# Reshaping a minibinder against a bacterial TIR domain protein

The surface covered by this binder was a helical stretch near the end of the target chain, where methionines, valines and a leucine lay among arginines and other polar residues. The target was a TIR domain-containing protein from Flavobacteriales, possibly one domain of a longer chain, and the binder was a helical miniprotein of 85 residues.

Target sequence: MTPFNSTPLIYIAYANASEAQSLMERIQDFSEPRLIDASDLSNSNFMQSIAQHQTCLLVVDEACAALKSLKSFGKEAAERHEFFRCLVIGDSNIEQWPQGTIQMNTHTLSTTIIDRLRNESNVLRMMSSRVRHVRRLQNR

Starting binder: MRKKTLEEELEVDEVLGIFAKIGPAWYDSKEKLKKYLKEFKEAASKLSPDQKRGVYDFAAEFADPASDNKGLSSYVREEILPVVQ

Predicted complex (target, then binder):
Amino acid sequence: MTPFNSTPLIYIAYANASEAQSLMERIQDFSEPRLIDASDLSNSNFMQSIAQHQTCLLVVDEACAALKSLKSFGKEAAERHEFFRCLVIGDSNIEQWPQGTIQMNTHTLSTTIIDRLRNESNVLRMMSSRVRHVRRLQNR
Amino acid sequence: MRKKTLEEELEVDEVLGIFAKIGPAWYDSKEKLKKYLKEFKEAASKLSPDQKRGVYDFAAEFADPASDNKGLSSYVREEILPVVQ
Repeated sequence: MTPFNSTPLIYIAYANASEAQSLMERIQDFSEPRLIDASDLSNSNFMQSIAQHQTCLLVVDEACAALKSLKSFGKEAAERHEFFRCLVIGDSNIEQWPQGTIQMNTHTLSTTIIDRLRNESNVLRMMSSRVRHVRRLQNR
Repeated sequence: MRKKTLEEELEVDEVLGIFAKIGPAWYDSKEKLKKYLKEFKEAASKLSPDQKRGVYDFAAEFADPASDNKGLSSYVREEILPVVQ
């Protein structure tokens, strides 16, 4: 599959709409941010979008982290996409999230969250770009 | 010769694997970061100039000079790129 979107897809699952919008605006310079409604996960093409992007992150605030639907979505996405990671704010049981999930405490500053998203996106892009190189080499 | 060329690109890719570990280590552990930087330098020292150029071109995408913080992008620019120049 050659035509991957190389811009990181970042889903934002925040209960507070003002905070979600602020985050979306502040990460647009390095990502394709999208708001995600945890109550409507079954009626969307979220998984299709994940498959079209080289890397994807899901960032979840403390209130949304309690939702079983979002935990299930995260686990399914991680099973389907090697370069998908969750960033979860709060005290949620990390074992209910995919392996490699980043957990940050409730009091983490928004600038620190943004910096982490930027750097994790870069790490995932580095890893996925390496994998694509190996695939191209195996194609002779 | 073509197998040798493919093998050369795989050697570059293995060095990029070490580079990829530096991101998490930068956040998590000064000792891991120091270890992976040492491993990166040792592996990079065995590369030809053309192979180093490949690592440089890859890593430079993550060293955005427009970043004004002392974060991971500054670390890549100041500590990683010189190793493969």

All structures and binding effects here were predicted by a model, and experiments might show otherwise.

The binder initially met the target through helices 1, 3 and 4, with helix 1 running from the target's L137 to its R116. Each trial introduced one or two binder mutations into the baseline, the best design up to that point, and was compared with it. Mutations were carried forward only when they improved the prediction.

## Trial 1: E9→H + A20→K

With E9→H + A20→K in helix 1, the design was predicted to bind far worse. Binder E9 had rested against target L137, while A20 had grazed target M126 and M127. The variant could not be placed reliably, so no new contacts were available to explain the loss or separate the mutations.

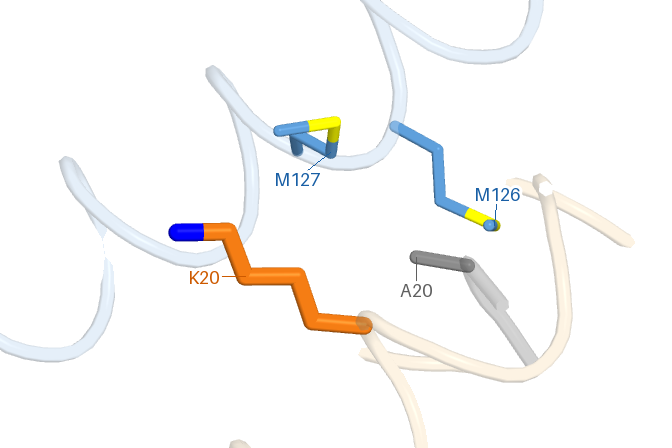
A20→K near target M126 and M127, with the old side chain gray, the new one orange and target residues blue. The close-ups each come from a single predicted structure, whose polar contacts are dashed; the text goes by what most predictions agree on, which may be fewer bonds.

## Trial 2: G23→V

G23→V in helix 1 was predicted to strengthen binding greatly, and it entered the baseline. Glycine had scarcely reached target V123, whereas valine nestled against it, plausibly filling a gap with nonpolar surface.

The binder also shifted. Its L6 met target Q138, and its E9 formed a salt bridge and a backbone hydrogen bond with target R130. In exchange, binder P24, F58 and F62 left target V123, S129 and R125, respectively.

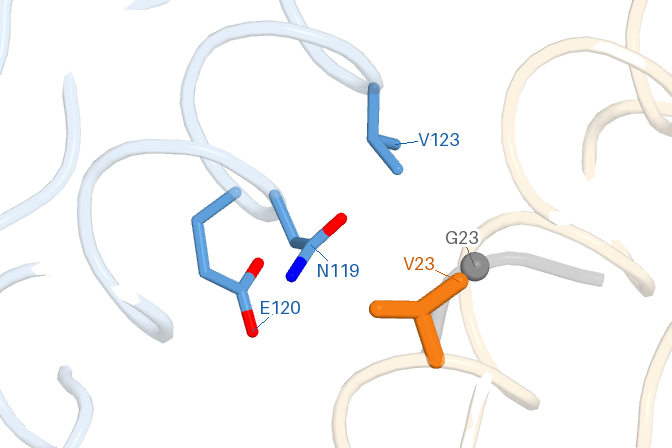
G23→V beside target N119, E120 and V123.

## Trial 3: L16→F + P24→I

The helix 1 variant L16→F + P24→I was expected to be a much weaker binder. Binder L16 had lain along target R130, and P24 had brushed target R116 and E120. No dependable bound arrangement emerged afterward. The larger phenylalanine may have crowded the interface, but either mutation could have been responsible.

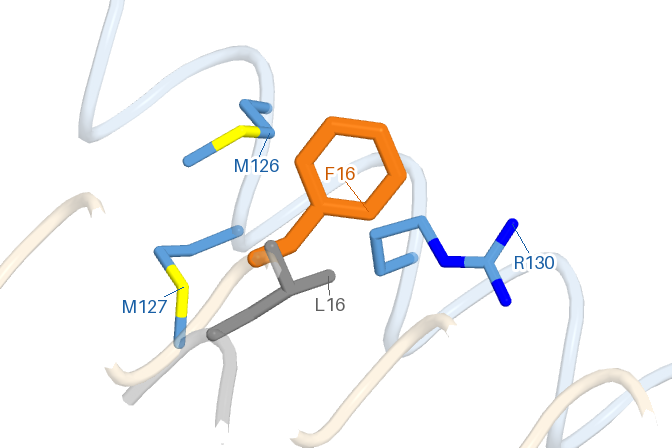
L16→F with target M126, M127 and R130.

## Trial 4: Y27→W + F62→Y

Y27→W + F62→Y was predicted to weaken binding severely. In helix 1, Y27 had hydrogen-bonded to target D115 and N119 and leaned on D115 and R116. In helix 3, F62 had covered target N119, N122 and V123.

The variant's placement was uncertain. Tryptophan lacks tyrosine's hydroxyl, and tyrosine adds one that phenylalanine lacks, so a lost hydrogen bond or a buried polar group could each have contributed.

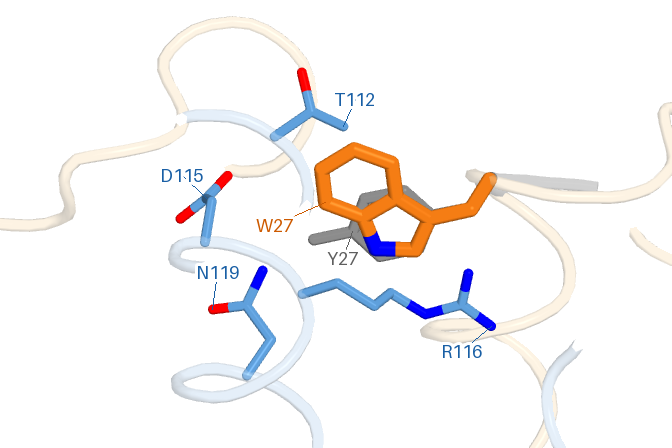
Y27→W among target T112, D115, R116 and N119.

## Trial 5: R2→K + P65→L

The design carrying R2→K + P65→L was predicted to bind far better, and both mutations were kept. Neither original residue had touched the target consistently. L65 in helix 3 now lay against target N122, while K2 in helix 1 approached the similarly charged target R140.

Binder L10, L16 and F19 gained contacts with target V134, M127 and V123, respectively, although E61 lost its salt bridge to target R125 and F62 left target N122. Leucine seemed the likelier contributor, since it added a contact and generally suits a helix better than proline, but it was never tested alone.

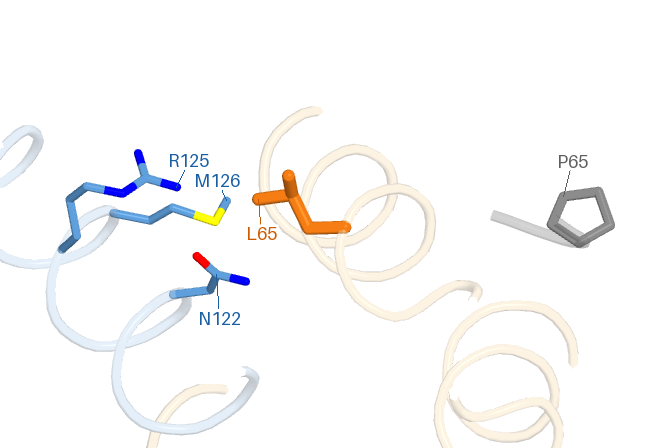
P65→L near target N122, R125 and M126, with the old binder superimposed on the new pose.

## Trial 6: V23→Y + L72→N

V23→Y + L72→N was expected to give a far weaker binder. Y23 reached beyond target V123 to N119 and E120. In helix 4, leucine's contact with target N119 gave way to asparagine's faint touch on D115 and N119.

Elsewhere, binder D13 lost its packing against target R130, F19 left target V123, and P24 lost a backbone hydrogen bond to target R116. The bulky tyrosine may have propped helix 1 away, though the asparagine could have shared the blame.

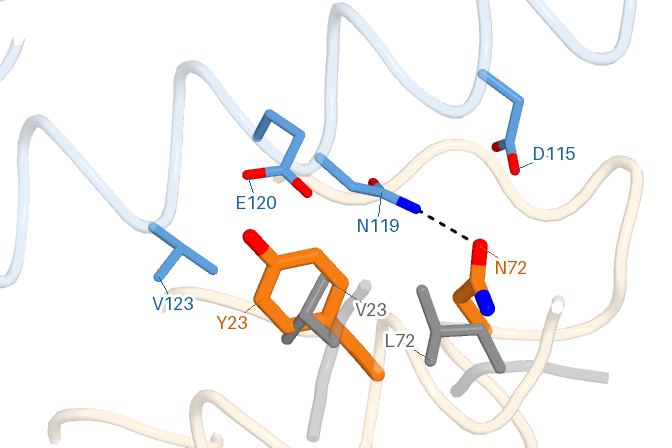
V23→Y + L72→N with target D115, N119, E120 and V123.

## Trial 7: E9→D

E9→D was predicted to leave binding essentially unchanged. The shorter acid preserved the salt bridge to target R130 and added a backbone hydrogen bond to it. Either side-chain length apparently served, and the baseline retained glutamate.

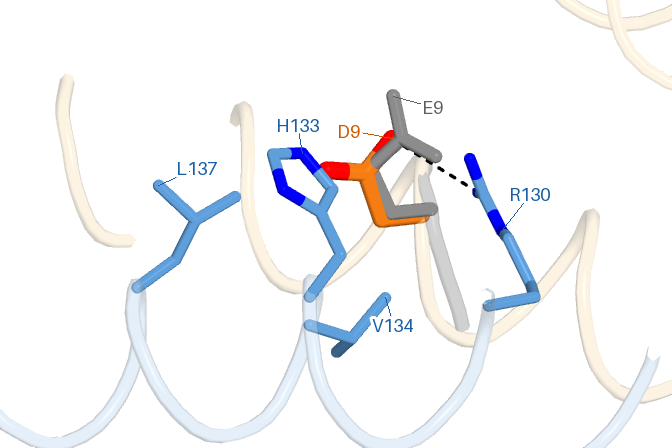
E9→D alongside target R130, H133, V134 and L137.

## Trial 8: D13→L

D13→L in helix 1 was predicted to strengthen binding and was carried forward. Aspartate had touched target R130 and formed a salt bridge with it. Leucine gave up the charge pairing, stayed against R130 and also reached target V131 and V134. Burying those valines and the arginine's hydrocarbon stem probably outweighed a salt bridge that had to compete with water.

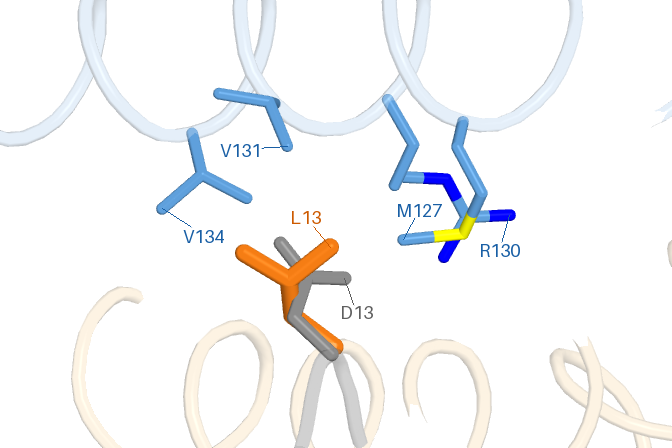
D13→L with target M127, R130, V131 and V134.

## Trial 9: E9→H + A20→K

On this baseline, E9→H + A20→K was predicted to bind about equally well and was not kept. H9 maintained the contact with target L137 and added V134, which binder L10 released. K20 touched target M127, as alanine had, and reached V123, but approached the positive target R85.

The same pair had been very damaging in trial 1. The intervening mutations may have seated the binder in a way that accommodated it, a reminder that a mutation's effect depends on its background.

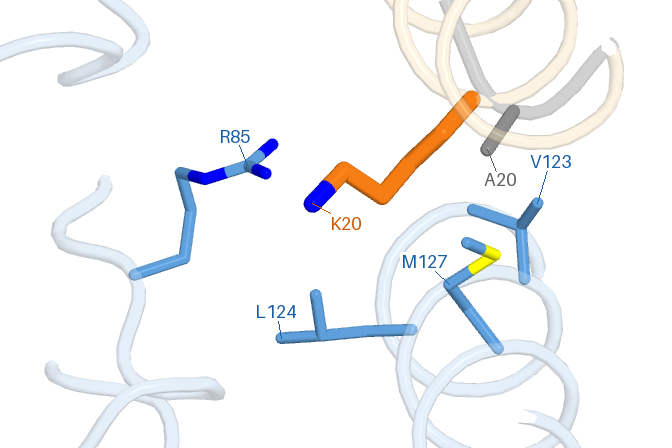
A20→K near target R85, V123, L124 and M127.

## Trial 10: E9→D + L10→A

With E9→D + L10→A in helix 1, the design was predicted to bind worse. D9 traded target L137 for V134 and a salt bridge with R130, and binder F62 regained target N122. Alanine, however, lost leucine's hold on target V134. That truncation was the likelier cause, since E9→D alone had been neutral, albeit on an earlier baseline.

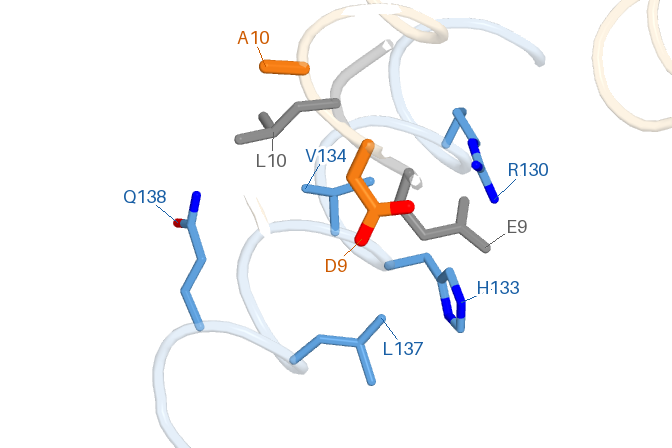
E9→D + L10→A facing target R130, H133, V134, L137 and Q138.

## Trial 11: E9→H

E9→H alone was expected to give neither a stronger nor a weaker binder. Histidine touched target V134 as well as L137, which glutamate already reached. The broader contact brought no evident benefit, suggesting a permissive position.

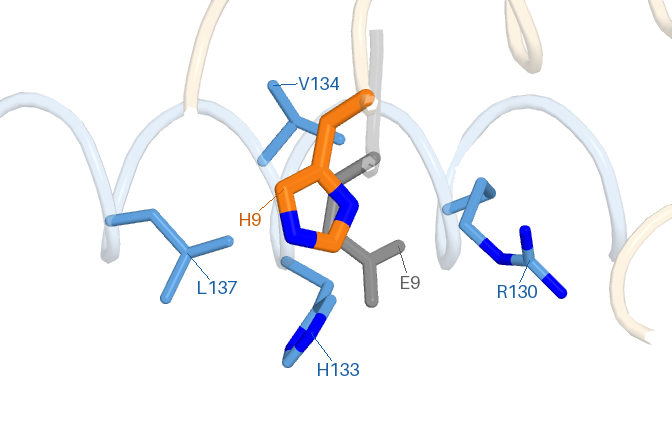
E9→H beside target R130, H133, V134 and L137.

## Trial 12: L72→E

L72→E was predicted to make little difference to binding. Glutamate abandoned target N119 and sat near the similarly negative D115, which lost its hydrogen bond with binder Y27 and its packing with binder N69. Meanwhile, binder V23, P24 and Y27 picked up target N119, I102 and T112, respectively, perhaps offsetting those losses.

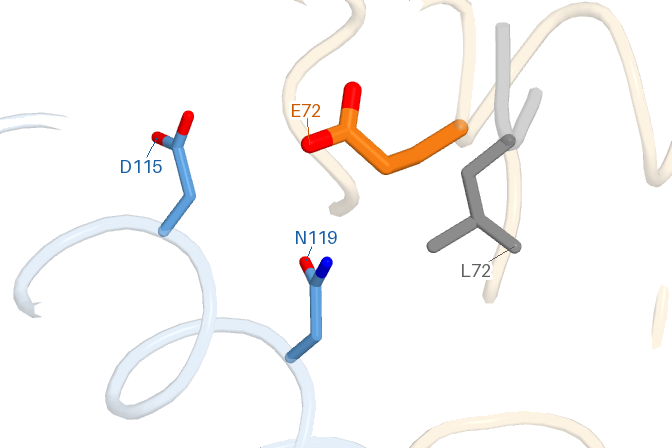
L72→E near target D115 and N119.

## Trial 13: G54→E

The helix 3 variant G54→E was predicted to bind much like the baseline. Glycine had only skimmed target R130, whereas glutamate formed a salt bridge with it. The cost of stripping water from both charges may have cancelled their attraction.

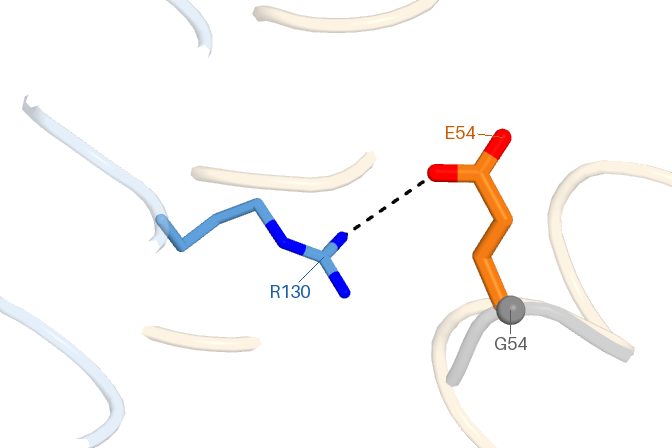
G54→E opposite target R130.

## Trial 14: G17→L + G71→D

Predicted binding held steady with G17→L + G71→D. Leucine in helix 1 turned a marginal touch on target M127 into a firmer contact, while position 71 in helix 4 had no consistent partner before or after. The contacts did not explain why the added nonpolar surface earned nothing.

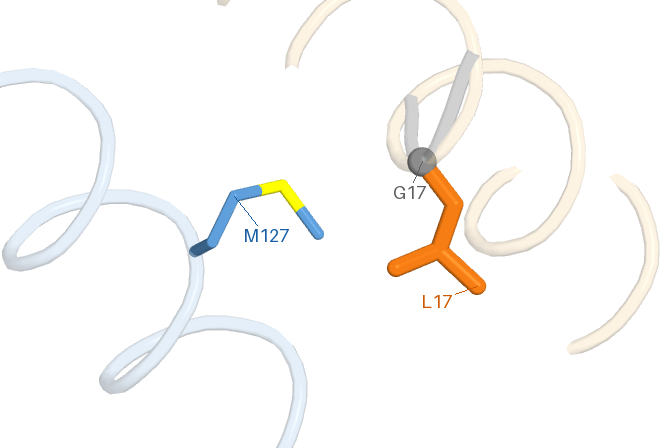
G17→L next to target M127.

## Trial 15: L6→V + E9→S

L6→V + E9→S was expected to yield a comparable binder. Valine kept leucine's contact with target Q138 and added L137, while serine met target V134 in place of L137. This end of helix 1 seemed able to redistribute its contacts among smaller side chains.

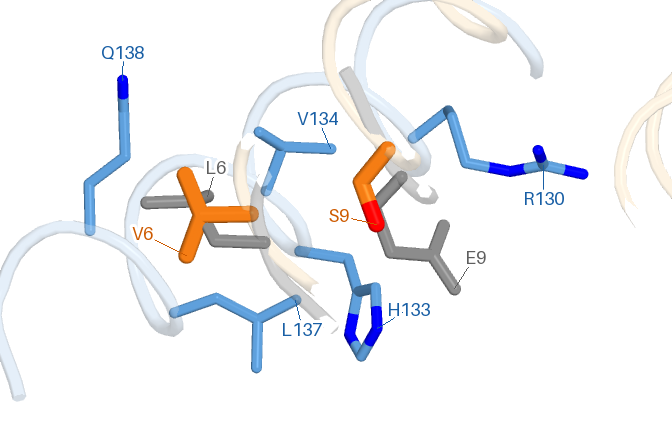
L6→V + E9→S along target R130, H133, V134, L137 and Q138.

## Trial 16: A66→G

A66→G in helix 3 was predicted neither to strengthen nor to weaken binding appreciably. Alanine had grazed target N119, and glycine grazed both R118 and N119. Binder N69 lost its hydrogen bond and packing with target D115, while F62 regained target N122, possibly in compensation.

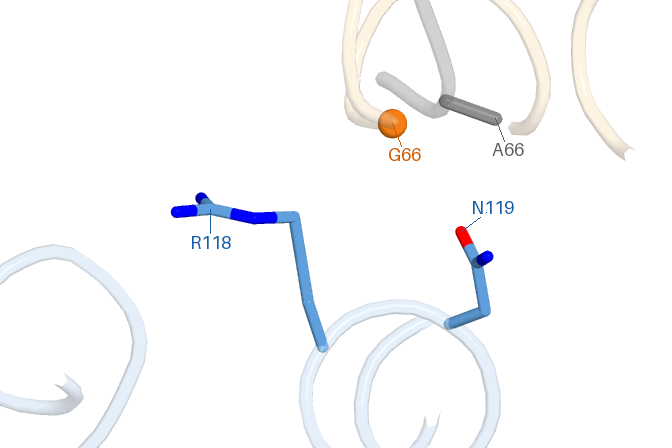
A66→G near target R118 and N119.

## Trial 17: D68→P

With the loop mutation D68→P, the design was predicted to bind about as well as before. Aspartate had lacked a stable target partner, and proline came only just within reach of target R118. Any stiffening of this peripheral loop apparently mattered little.

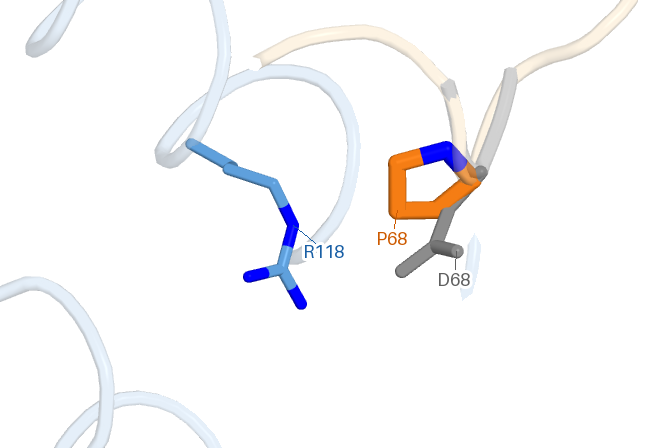
D68→P beside target R118.

## Trial 18: P24→W + S73→A

P24→W + S73→A left predicted binding roughly level. Proline had rested on target E120, whereas W24 made a backbone hydrogen bond to target R116. Binder A20 and V23 slipped off target M127 and V123, respectively, and position 73 in helix 4 remained without a regular partner. Tolerance of tryptophan here hinted, without proving, that L16→F had been the problem in trial 3.

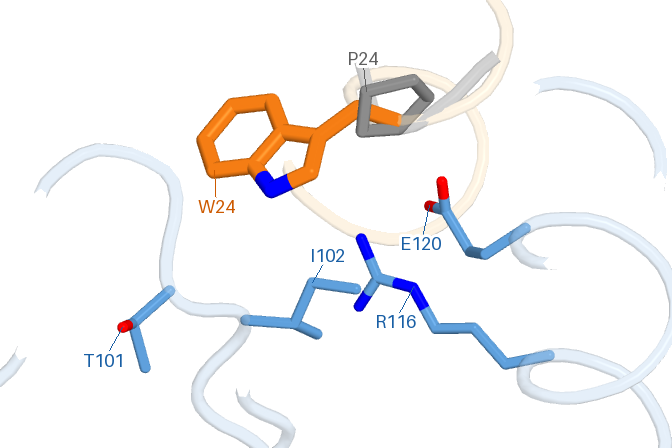
P24→W among target T101, I102, R116 and E120.

## Trial 19: D28→Q

D28→Q in helix 1 was predicted to weaken binding sharply. Aspartate had formed a salt bridge with target R116, while neutral glutamine merely brushed target Q99 and I102. The binder shifted, separating its L13 from target V134 and its F19 from target V123, and breaking the hydrogen bond between its Y27 and target D115. This charge pair probably held the whole helix in register.

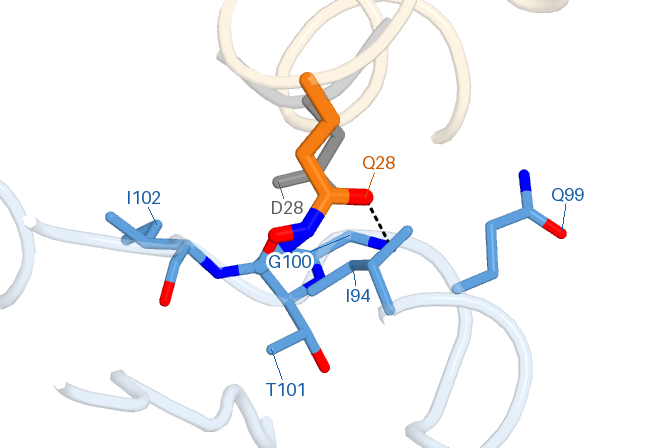
D28→Q near target I94, Q99, G100, T101 and I102, with the old binder superimposed on the new pose.

## The final design

The best design came from trial 8 and carried R2→K + D13→L + G23→V + P65→L. It was predicted to bind far better than the start, with a confidently modelled interface.

Final binder: MKKKTLEEELEVLEVLGIFAKIVPAWYDSKEKLKKYLKEFKEAASKLSPDQKRGVYDFAAEFADLASDNKGLSSYVREEILPVVQ

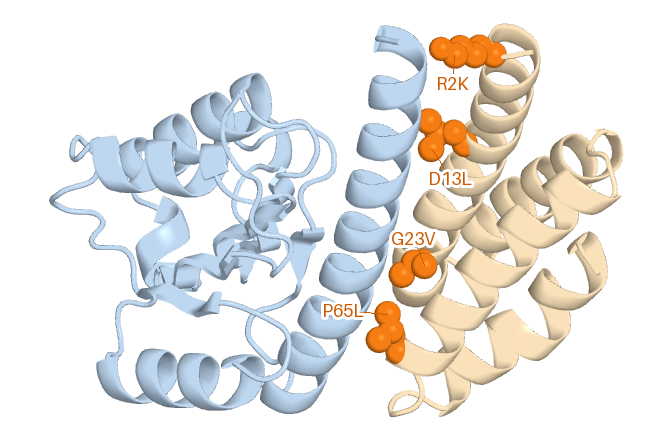
The final complex, with the target pale blue, the binder pale orange and side chains that differ from the start as orange spheres.

## What this target wants from a binder

The predictions favored a nonpolar stripe along binder helix 1. Leucines at 10, 13 and 16 covered target V134, V131, R130 and M127, while binder F19 and a compact valine at 23 met target V123. Beyond that stripe, they favored polar anchors: an acid at binder position 28 for target R116 and, less certainly, tyrosine at 27 for target D115 and N119. In binder helix 3, aromatic F58 and F62 and aliphatic L65 formed a second nonpolar strip across target N119, N122, V123, M126 and M127.

The clearest thing to avoid was removing the charge at binder position 28. Paired mutations also cautioned against aromatic bulk at 16 or 23, trimming L10, and exchanging the aromatics at 27 and 62. Binder position 9 accepted varied side chains on the later baselines, and extra contacts from 17 or 54 brought no predicted gain.